# Reshaping a nanobody against a bacterial DUF4240 protein

The target is a bacterial DUF4240 domain-containing protein.

Target sequence: MTEQQFWEMLEQLDWTHEGDDGRVVQPVVQTLARLPDEEIFEFDNILARKLHELDSRELVQKHYEKREKFSEDRFLYNRCVAVVNGREYYEAILARREKLDPDLGFEAILYVAEDAWDQKHPDKAGEYPHVPEPDYESGSNTALRESVKQNSTVPSLTVFLRRLFRRGDNKRKK

Starting nanobody, numbered sequentially along the chain: QVQLQESGGGLVQPGGSLRLSCAASGTNIQFHFIGWYRQAPGKERELVASINSDGKLQYAESVEGRFTISRDNVKNTLYLQMNSLKPEDTAMYYCRDRNLESWGQGTQVTVSS

Backbone model:
């Protein structure tokens, strides 16, 4: 999957169901589930790369300045908005021509590849075999965060725990 | 300060037409995800039509083929052309910029004989 194909895939998000994130993402899940596994994994990697590129000290500081209480998870969900609102908006944020409103979030995009894989492999549901690279968790981009703490090169534990909590009793209500 | 100002609502007979306008100030909407929403009495707000940052259009099934969304980048204004209006289209119509979590004040559309 190319980056151009990634952005074209996101155009299938059905915002006529806004408020029901599962229905908003469903056309993308269905399309991915018809593709080879490697394409599902590359969608996941491209998404992770786009989120990783937004994990900068500058964006954290601008986001924090608008809010007295900051959450790294909320910042991750906020970065997801930059991706799902379209390529031109994403590029404008990277170029500092547009602002990312810190009050917005869209967590559901993080699970689309796994959901597609589960739909394609119902006998193996819950056994999604891919860990997206690079790591997209907040603070994982040490170069752009200018952090002395190196993030693990094994993002599987953090991503695995996030997906586990989604499946378990900690799944957030819509 | 970002402001969205709707206009063009009113009373119209079934089968009639209206054109709604949403003038934006304090931001450039050219590459924004922006759209029209409506709320009928006793119902939740629903998306009617939208343009994403890449120019992709979406329409609610109930209005597809009758309504047309467009954007004038020179005037920084979003439009909704509503043709073949039905009583079921009666609602308060809102402009919303999804990139900025910004809503307009609304304009009433009433379709009645």
């Amino acid at each position: 999957m190319t980056e151009q194909q990634f952005w074209e895939m996101l155009e299938q998000l059905d915002w006529t169901h806004e408020g029901d994130d599962g229905r908003v993402v469903q056309p993308v899940v269905q399309t991915l589930a018809r593709l080879p596994d490697e394409e599902i994994f590359e969608f996941d990697n491209i998404l992770a790369r786009k989120l990783h590129e937004l994990d900068s000290r500058e964006l954290v500081q601008k986001h924090y300045e608008k809010r007295e209480k900051f959450s790294e998870d909320r910042f991750l969900y906020n970065r997801c908005v930059a991706v799902v609102n379209g390529r031109e908006y994403y590029e404008a944020i990277l170029a500092r021509r547009e602002k990312l409103d810190p009050d917005l979030g869209f967590e559901a995009i993080l699970y689309v590849a796994e959901d597609a894989w589960d739909q394609k492999h119902p006998d193996k549901a819950g056994e999604y075999p891919h860990v997206p690279e690079p790591d997209y968790e907040s603070g994982s981009n040490t170069a752009l965060r200018e952090s002395v703490k190196q993030n693990s090169t094994v993002p599987s534990l953090t991503v695995f725990l996030r997906r586990l909590f989604r499946r378990g009793d900690n799944k957030r209500k819509k | 300060q970002v402001q969205l100002q709707e206009s063009g609502g009113g009373l119209v007979q079934p089968g009639g037409s209206l054109r709604l306008s949403c003038a934006a100030s304090g931001t450039n909407i050219q590459f924004h995800f922006i759209g029209w929403y409506r709320q009928a009495p006793g119902k939740e707000r629903e998306l009617v039509a939208s343009i994403n940052s890449d120019g992709k259009l979406q329409y609610a099934e109930s209005v597809e083929g009758r309504f047309t969304i467009s954007r004038d980048n020179v005037k920084n204004t979003l439009y909704l052309q509503m043709n073949s209006l039905k009583p079921e289209d009666t609602a308060m119509y809102y402009c919303r910029d999804r990139n900025l979590e910004s809503w307009g004040q609304g304009t009433q559309v009433t379709v009645s004989s």

All structures and binding changes here are computational predictions, not experimental observations.

## The CDR3 and CDR2 loops

What does L100Y/E101S do in CDR3? Predicted affinity increases, and this mutant becomes the template for further substitutions. Tyr100 rests against the target's Asp101, which leucine only grazed. Ser101 keeps glutamate's contact with the target's Leu104 and adds hydrogen bonds to Asp101. Removing a negative charge near that aspartate plausibly helps.

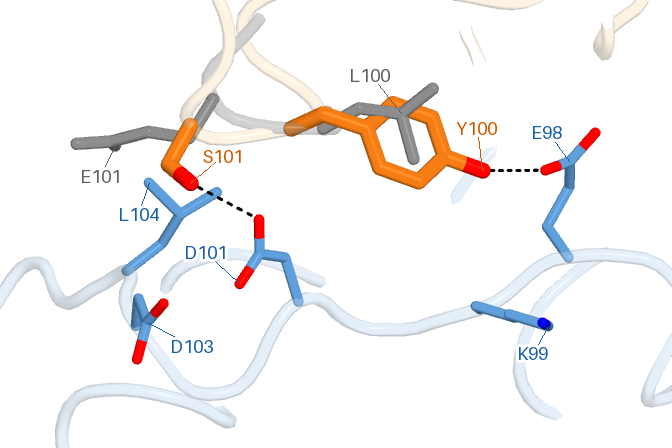
L100Y/E101S near the target's Asp101 and Leu104, with old side chains gray, new ones orange and target residues blue. Dashes in these pictures mark polar contacts in a single prediction; only those that persist from model to model count as bonds in the text.

How does S53A/D54S fare in CDR2? It is predicted to boost binding greatly and becomes the template. Asp54 sat close to the target's Glu11 and Glu88, whereas Ser54 hydrogen-bonds to Glu11. Ala53 trades a hydrogen bond to the target's Asn85 backbone for packing against Glu88. Relief of charge repulsion is a likely explanation, though the substitutions are not tested separately.

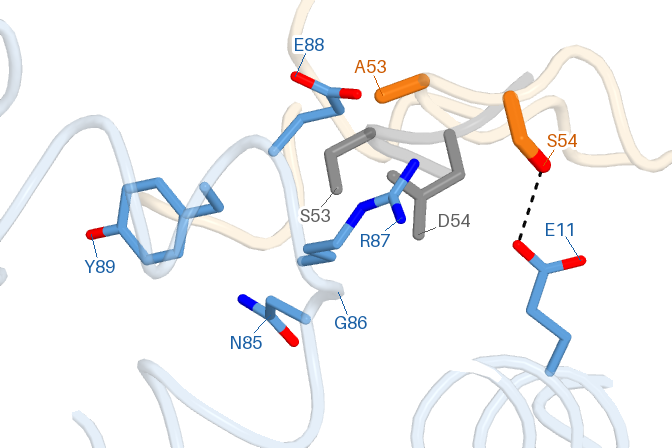
S53A/D54S beside the target's Glu11, Asn85 and Glu88.

## Around the target's Trp15

What about H32N in CDR1 with Q58L in CDR2? Computed binding goes down. Asn32 loses histidine's hydrogen bond to the target's Glu98. Leu58 touches the target's Thr16, but its hydrocarbon side chain cannot replace glutamine's hydrogen bonds to the Leu13 and Trp15 backbone.

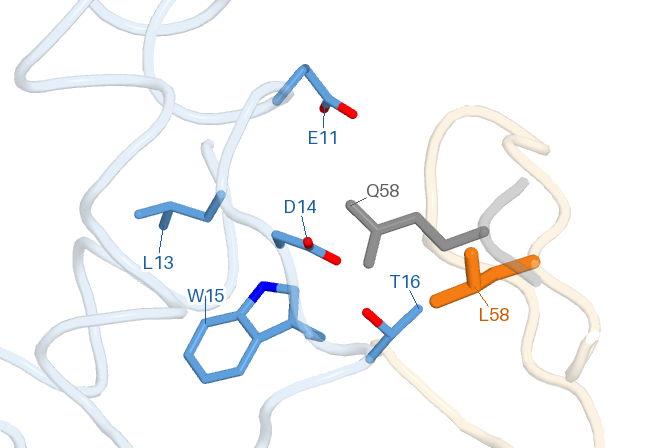
Q58L alongside the target's Leu13, Trp15 and Thr16.

Does F33L/S54A, spanning the same loops, change anything? Predicted affinity stays about level, and the template is kept. Leu33 lies against the target's Trp15 as phenylalanine did, while Ala54 gives up the hydrogen bond to Glu11. Neither the ring nor that bond seems essential, unless opposing effects cancel.

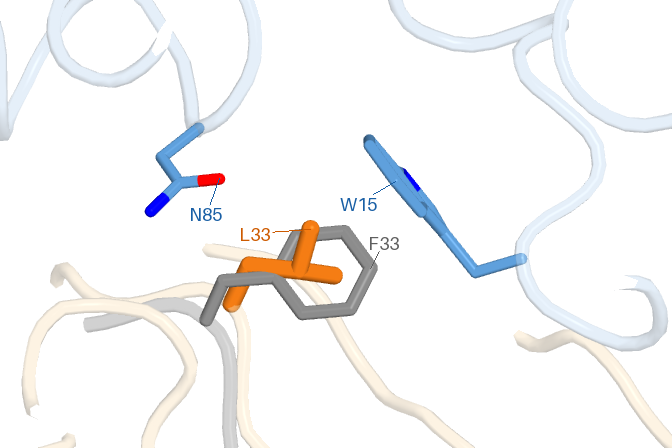
F33L next to the target's Trp15 and Asn85.

What follows from N52S in CDR2 and R96S in CDR3? The mutant is predicted to bind more weakly. Ser52 loses an already marginal contact, and Ser96 forfeits arginine's salt bridge to the target's Glu18. New hydrogen bonds to the target's Arg172 apparently fail to compensate, perhaps because that residue also comes near the binder's like-charged Arg98.

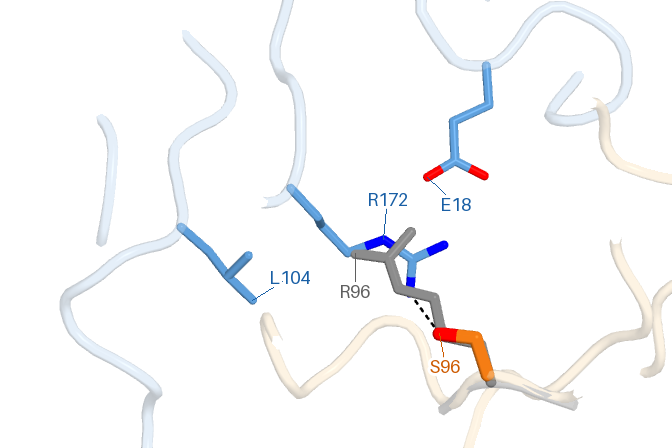
R96S with the target's Glu18 and Arg172.

## The middle of CDR3

How does R98L/N99T compare with the template? Predicted affinity decreases sharply. In the template, Arg98 touches the target's Trp15, pairs with Glu18 and hydrogen-bonds to Asn85, while Asn99 bonds to Asn85 and leans on Tyr89. The mutant has no reliable modelled placement, so which contacts fail is unknown.

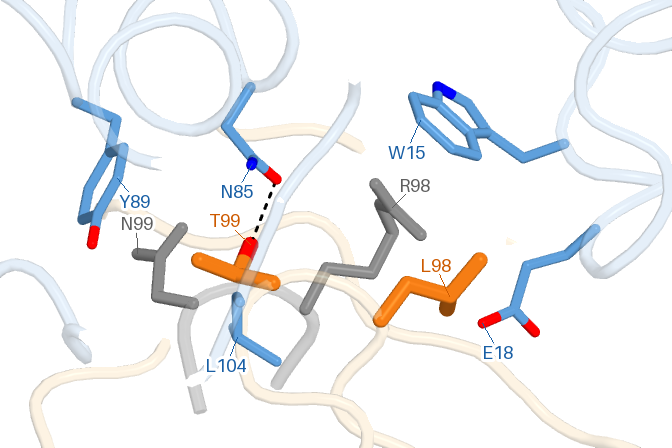
R98L/N99T near the target's Trp15, Glu18, Asn85 and Tyr89.

And R98Y/N99L, at the same positions? This pair is expected to reduce affinity severely. The model again cannot settle on a complex. Tyrosine lacks arginine's charge and leucine lacks asparagine's amide, but either position could be responsible.

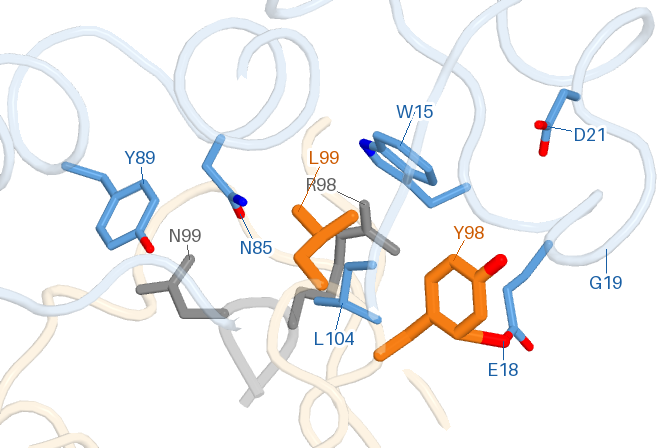
R98Y/N99L facing the target's Trp15, Glu18, Asn85 and Tyr89.

What if N99L comes with Y59M in CDR2? Computed binding goes down. Met59, like tyrosine, only brushes the target's Thr16. Leu99 still meets the target's Tyr89 but cannot hydrogen-bond to Asn85, and the binder's Arg98 loses its backbone bond there too. This suggests that Asn99 contributes more than packing.

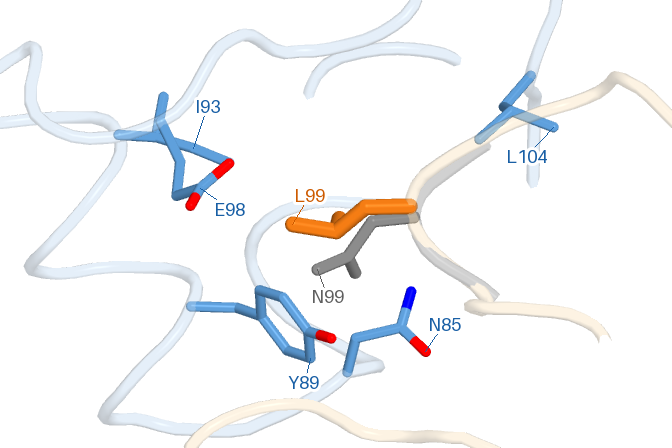
N99L by the target's Asn85 and Tyr89.

## CDR2 and the target's glutamates

What happens when CDR2 carries S54L/Q58L? The pair is predicted to diminish binding greatly, and no dependable complex emerges. Neither leucine side chain can supply the template's hydrogen bonds, from Ser54 to the target's Glu11 and from Gln58 to its backbone. The earlier Q58L mutant suffered less, so bulk at 54 may add to the cost.

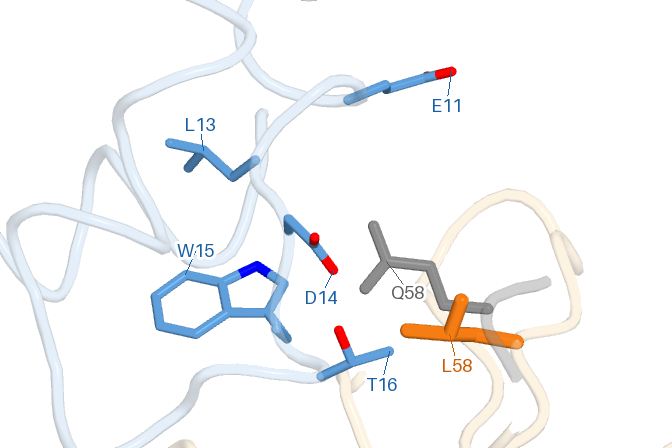
Q58L beside the target's Leu13 and Trp15.

Where does S54P with R96N in CDR3 lead? Predicted affinity decreases steeply. Pro54 exchanges the bond to the target's Glu11 for contact with Glu88, and may constrain the loop. Asn96 makes no lasting contact, so the salt bridge to the target's Glu18 is gone again.

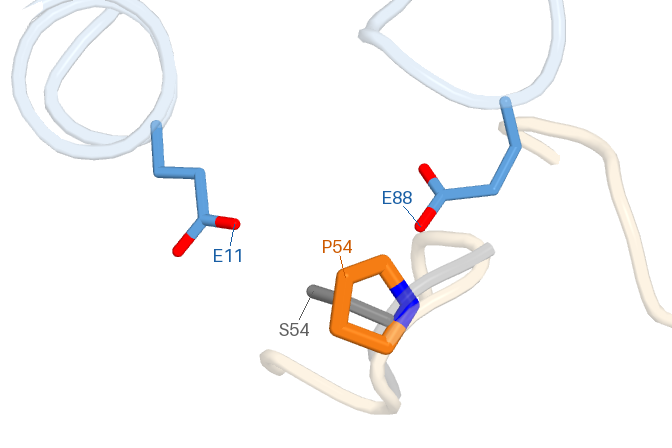
S54P with the target's Glu11 and Glu88.

How about T27L in CDR1 with A53F? The mutant is predicted to bind far more weakly. Leu27 loses threonine's hydrogen bond to the target's Glu98. Phe53 touches the target's Gly86 as well as Glu88, but the binder's Arg98 loses its backbone bond to Asn85. The large ring may nudge the nanobody out of position.

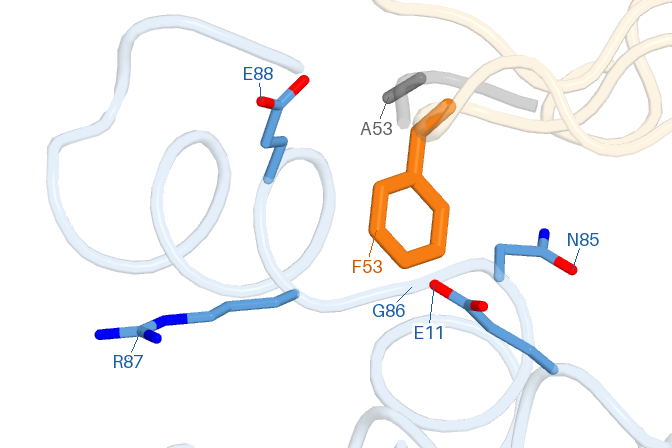
A53F near the target's Asn85, Gly86 and Glu88.

## Across CDR1 and the other loops

What comes of F31L in CDR1 with Y100G in CDR3? Computed binding goes down substantially. Position 31 touches the target only lightly before and after. Glycine has no side chain to replace Tyr100, which in this template hydrogen-bonds to the target's Glu98. Neighbouring Asn99 also leaves the target's Tyr89, perhaps reflecting a looser loop.

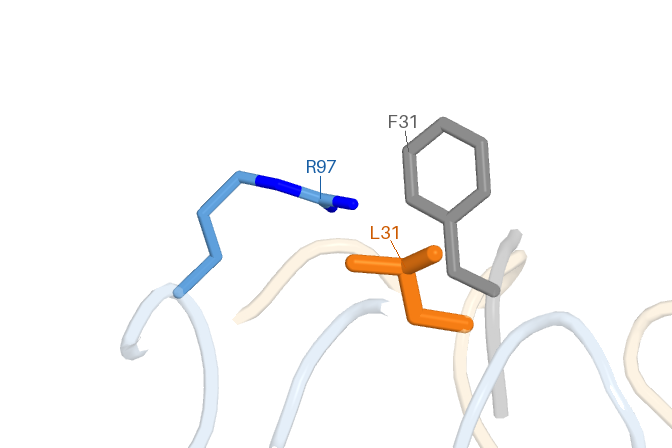
F31L with the target's Arg97.

What do two charged substitutions, Q58D/N99R, bring? They are expected to reduce affinity considerably. Arg99 gains a salt bridge to the target's Glu98 but abandons the hydrogen bond to Asn85. Asp58 loses glutamine's bonds to the target's backbone and puts a negative charge near an acidic surface. One new ion pair apparently cannot offset these changes.

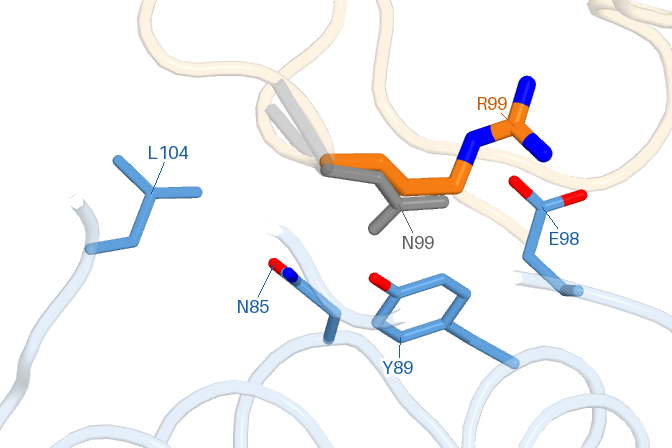
N99R among the target's Asn85, Tyr89 and Glu98.

What happens when F33L joins R98L? This mutant is predicted to bind more tightly and becomes the template. Both leucines pack against the target's Trp15, and Leu98 keeps the backbone bond to Asn85 while surrendering the Glu18 salt bridge. Arginine is therefore dispensable here, which points toward position 99 in the earlier R98L/N99T loss. Nonpolar side chains may suit the tryptophan, though the contacts do not fully explain the gain.

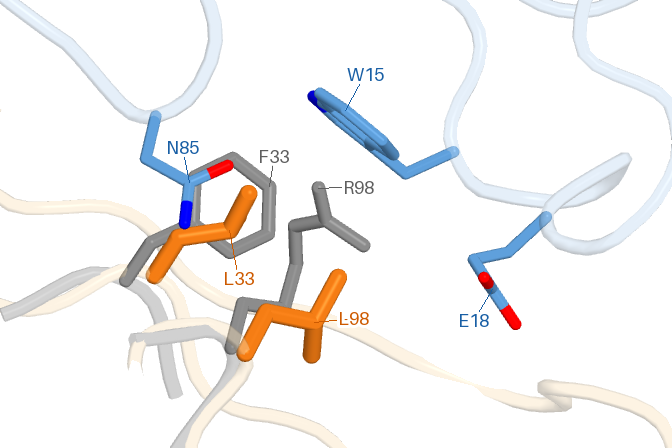
F33L/R98L around the target's Trp15, Glu18 and Asn85.

How do two histidines, L33H/S54H, perform? Predicted affinity decreases dramatically. His33 stays on the target's Trp15 and adds a hydrogen bond to Asn85, while His54 switches from Glu11 to Glu88. The binder's Leu98 loses its backbone bond to Asn85, so the new polar contacts may disturb a better arrangement.

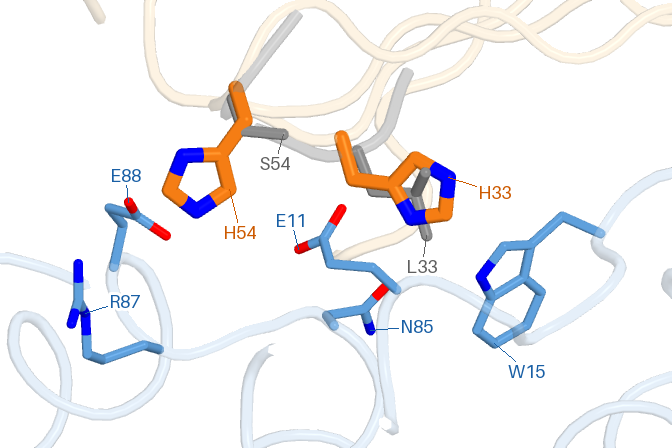
L33H/S54H near the target's Glu11, Trp15, Asn85 and Glu88.

What does F31I/I34L do within CDR1? It is expected to enhance affinity and is carried forward. Ile31 touches the target's Glu88 and Glu98, where phenylalanine in this template packed only against Glu88. Position 34 makes no lasting contact either way. The branched side chain may fit better, although the binder's Leu98 loses its packing on Trp15 and Tyr100 its bond to Glu98.

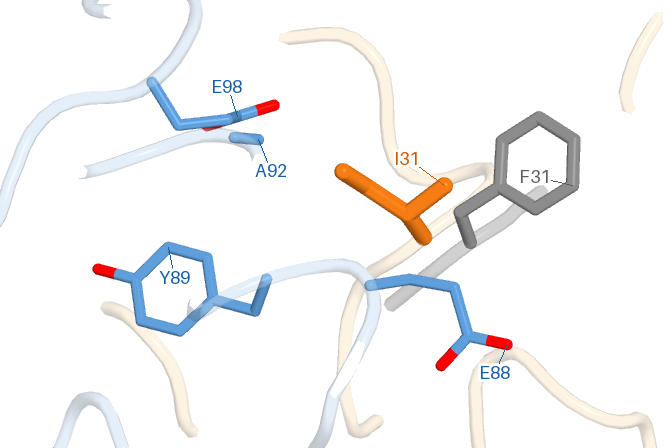
F31I beside the target's Glu88 and Glu98.

## What this target wants

The best design combines F31I/F33L/I34L/S53A/D54S/R98L/L100Y/E101S. Its complex is modelled confidently, and it is predicted to bind far more tightly than the starting nanobody.

Final sequence: QVQLQESGGGLVQPGGSLRLSCAASGTNIQIHLLGWYRQAPGKERELVASINASGKLQYAESVEGRFTISRDNVKNTLYLQMNSLKPEDTAMYYCRDLNYSSWGQGTQVTVSS

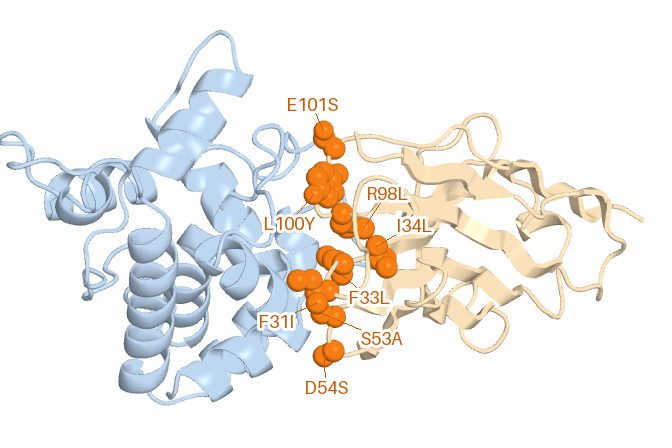
The final complex, with the target pale blue, the binder pale orange and substituted side chains as orange spheres.

The predictions favor keeping a set of polar anchors: His32 to the target's Glu98, Gln58 to its Leu13 and Trp15 backbone, Arg96 to Glu18, and Asn99 to Asn85. Every mutant replacing one of these has lower predicted affinity, although each also carries a second substitution.

Around those anchors, they favor nonpolar side chains at binder positions 31, 33 and 98, tyrosine at 100, and small uncharged residues at 53, 54 and 101. They argue against acidic side chains facing this acidic surface, bulk at 53 or 54, proline at 54, glycine at 100, and changes that cost position 98 its backbone bond to the target's Asn85.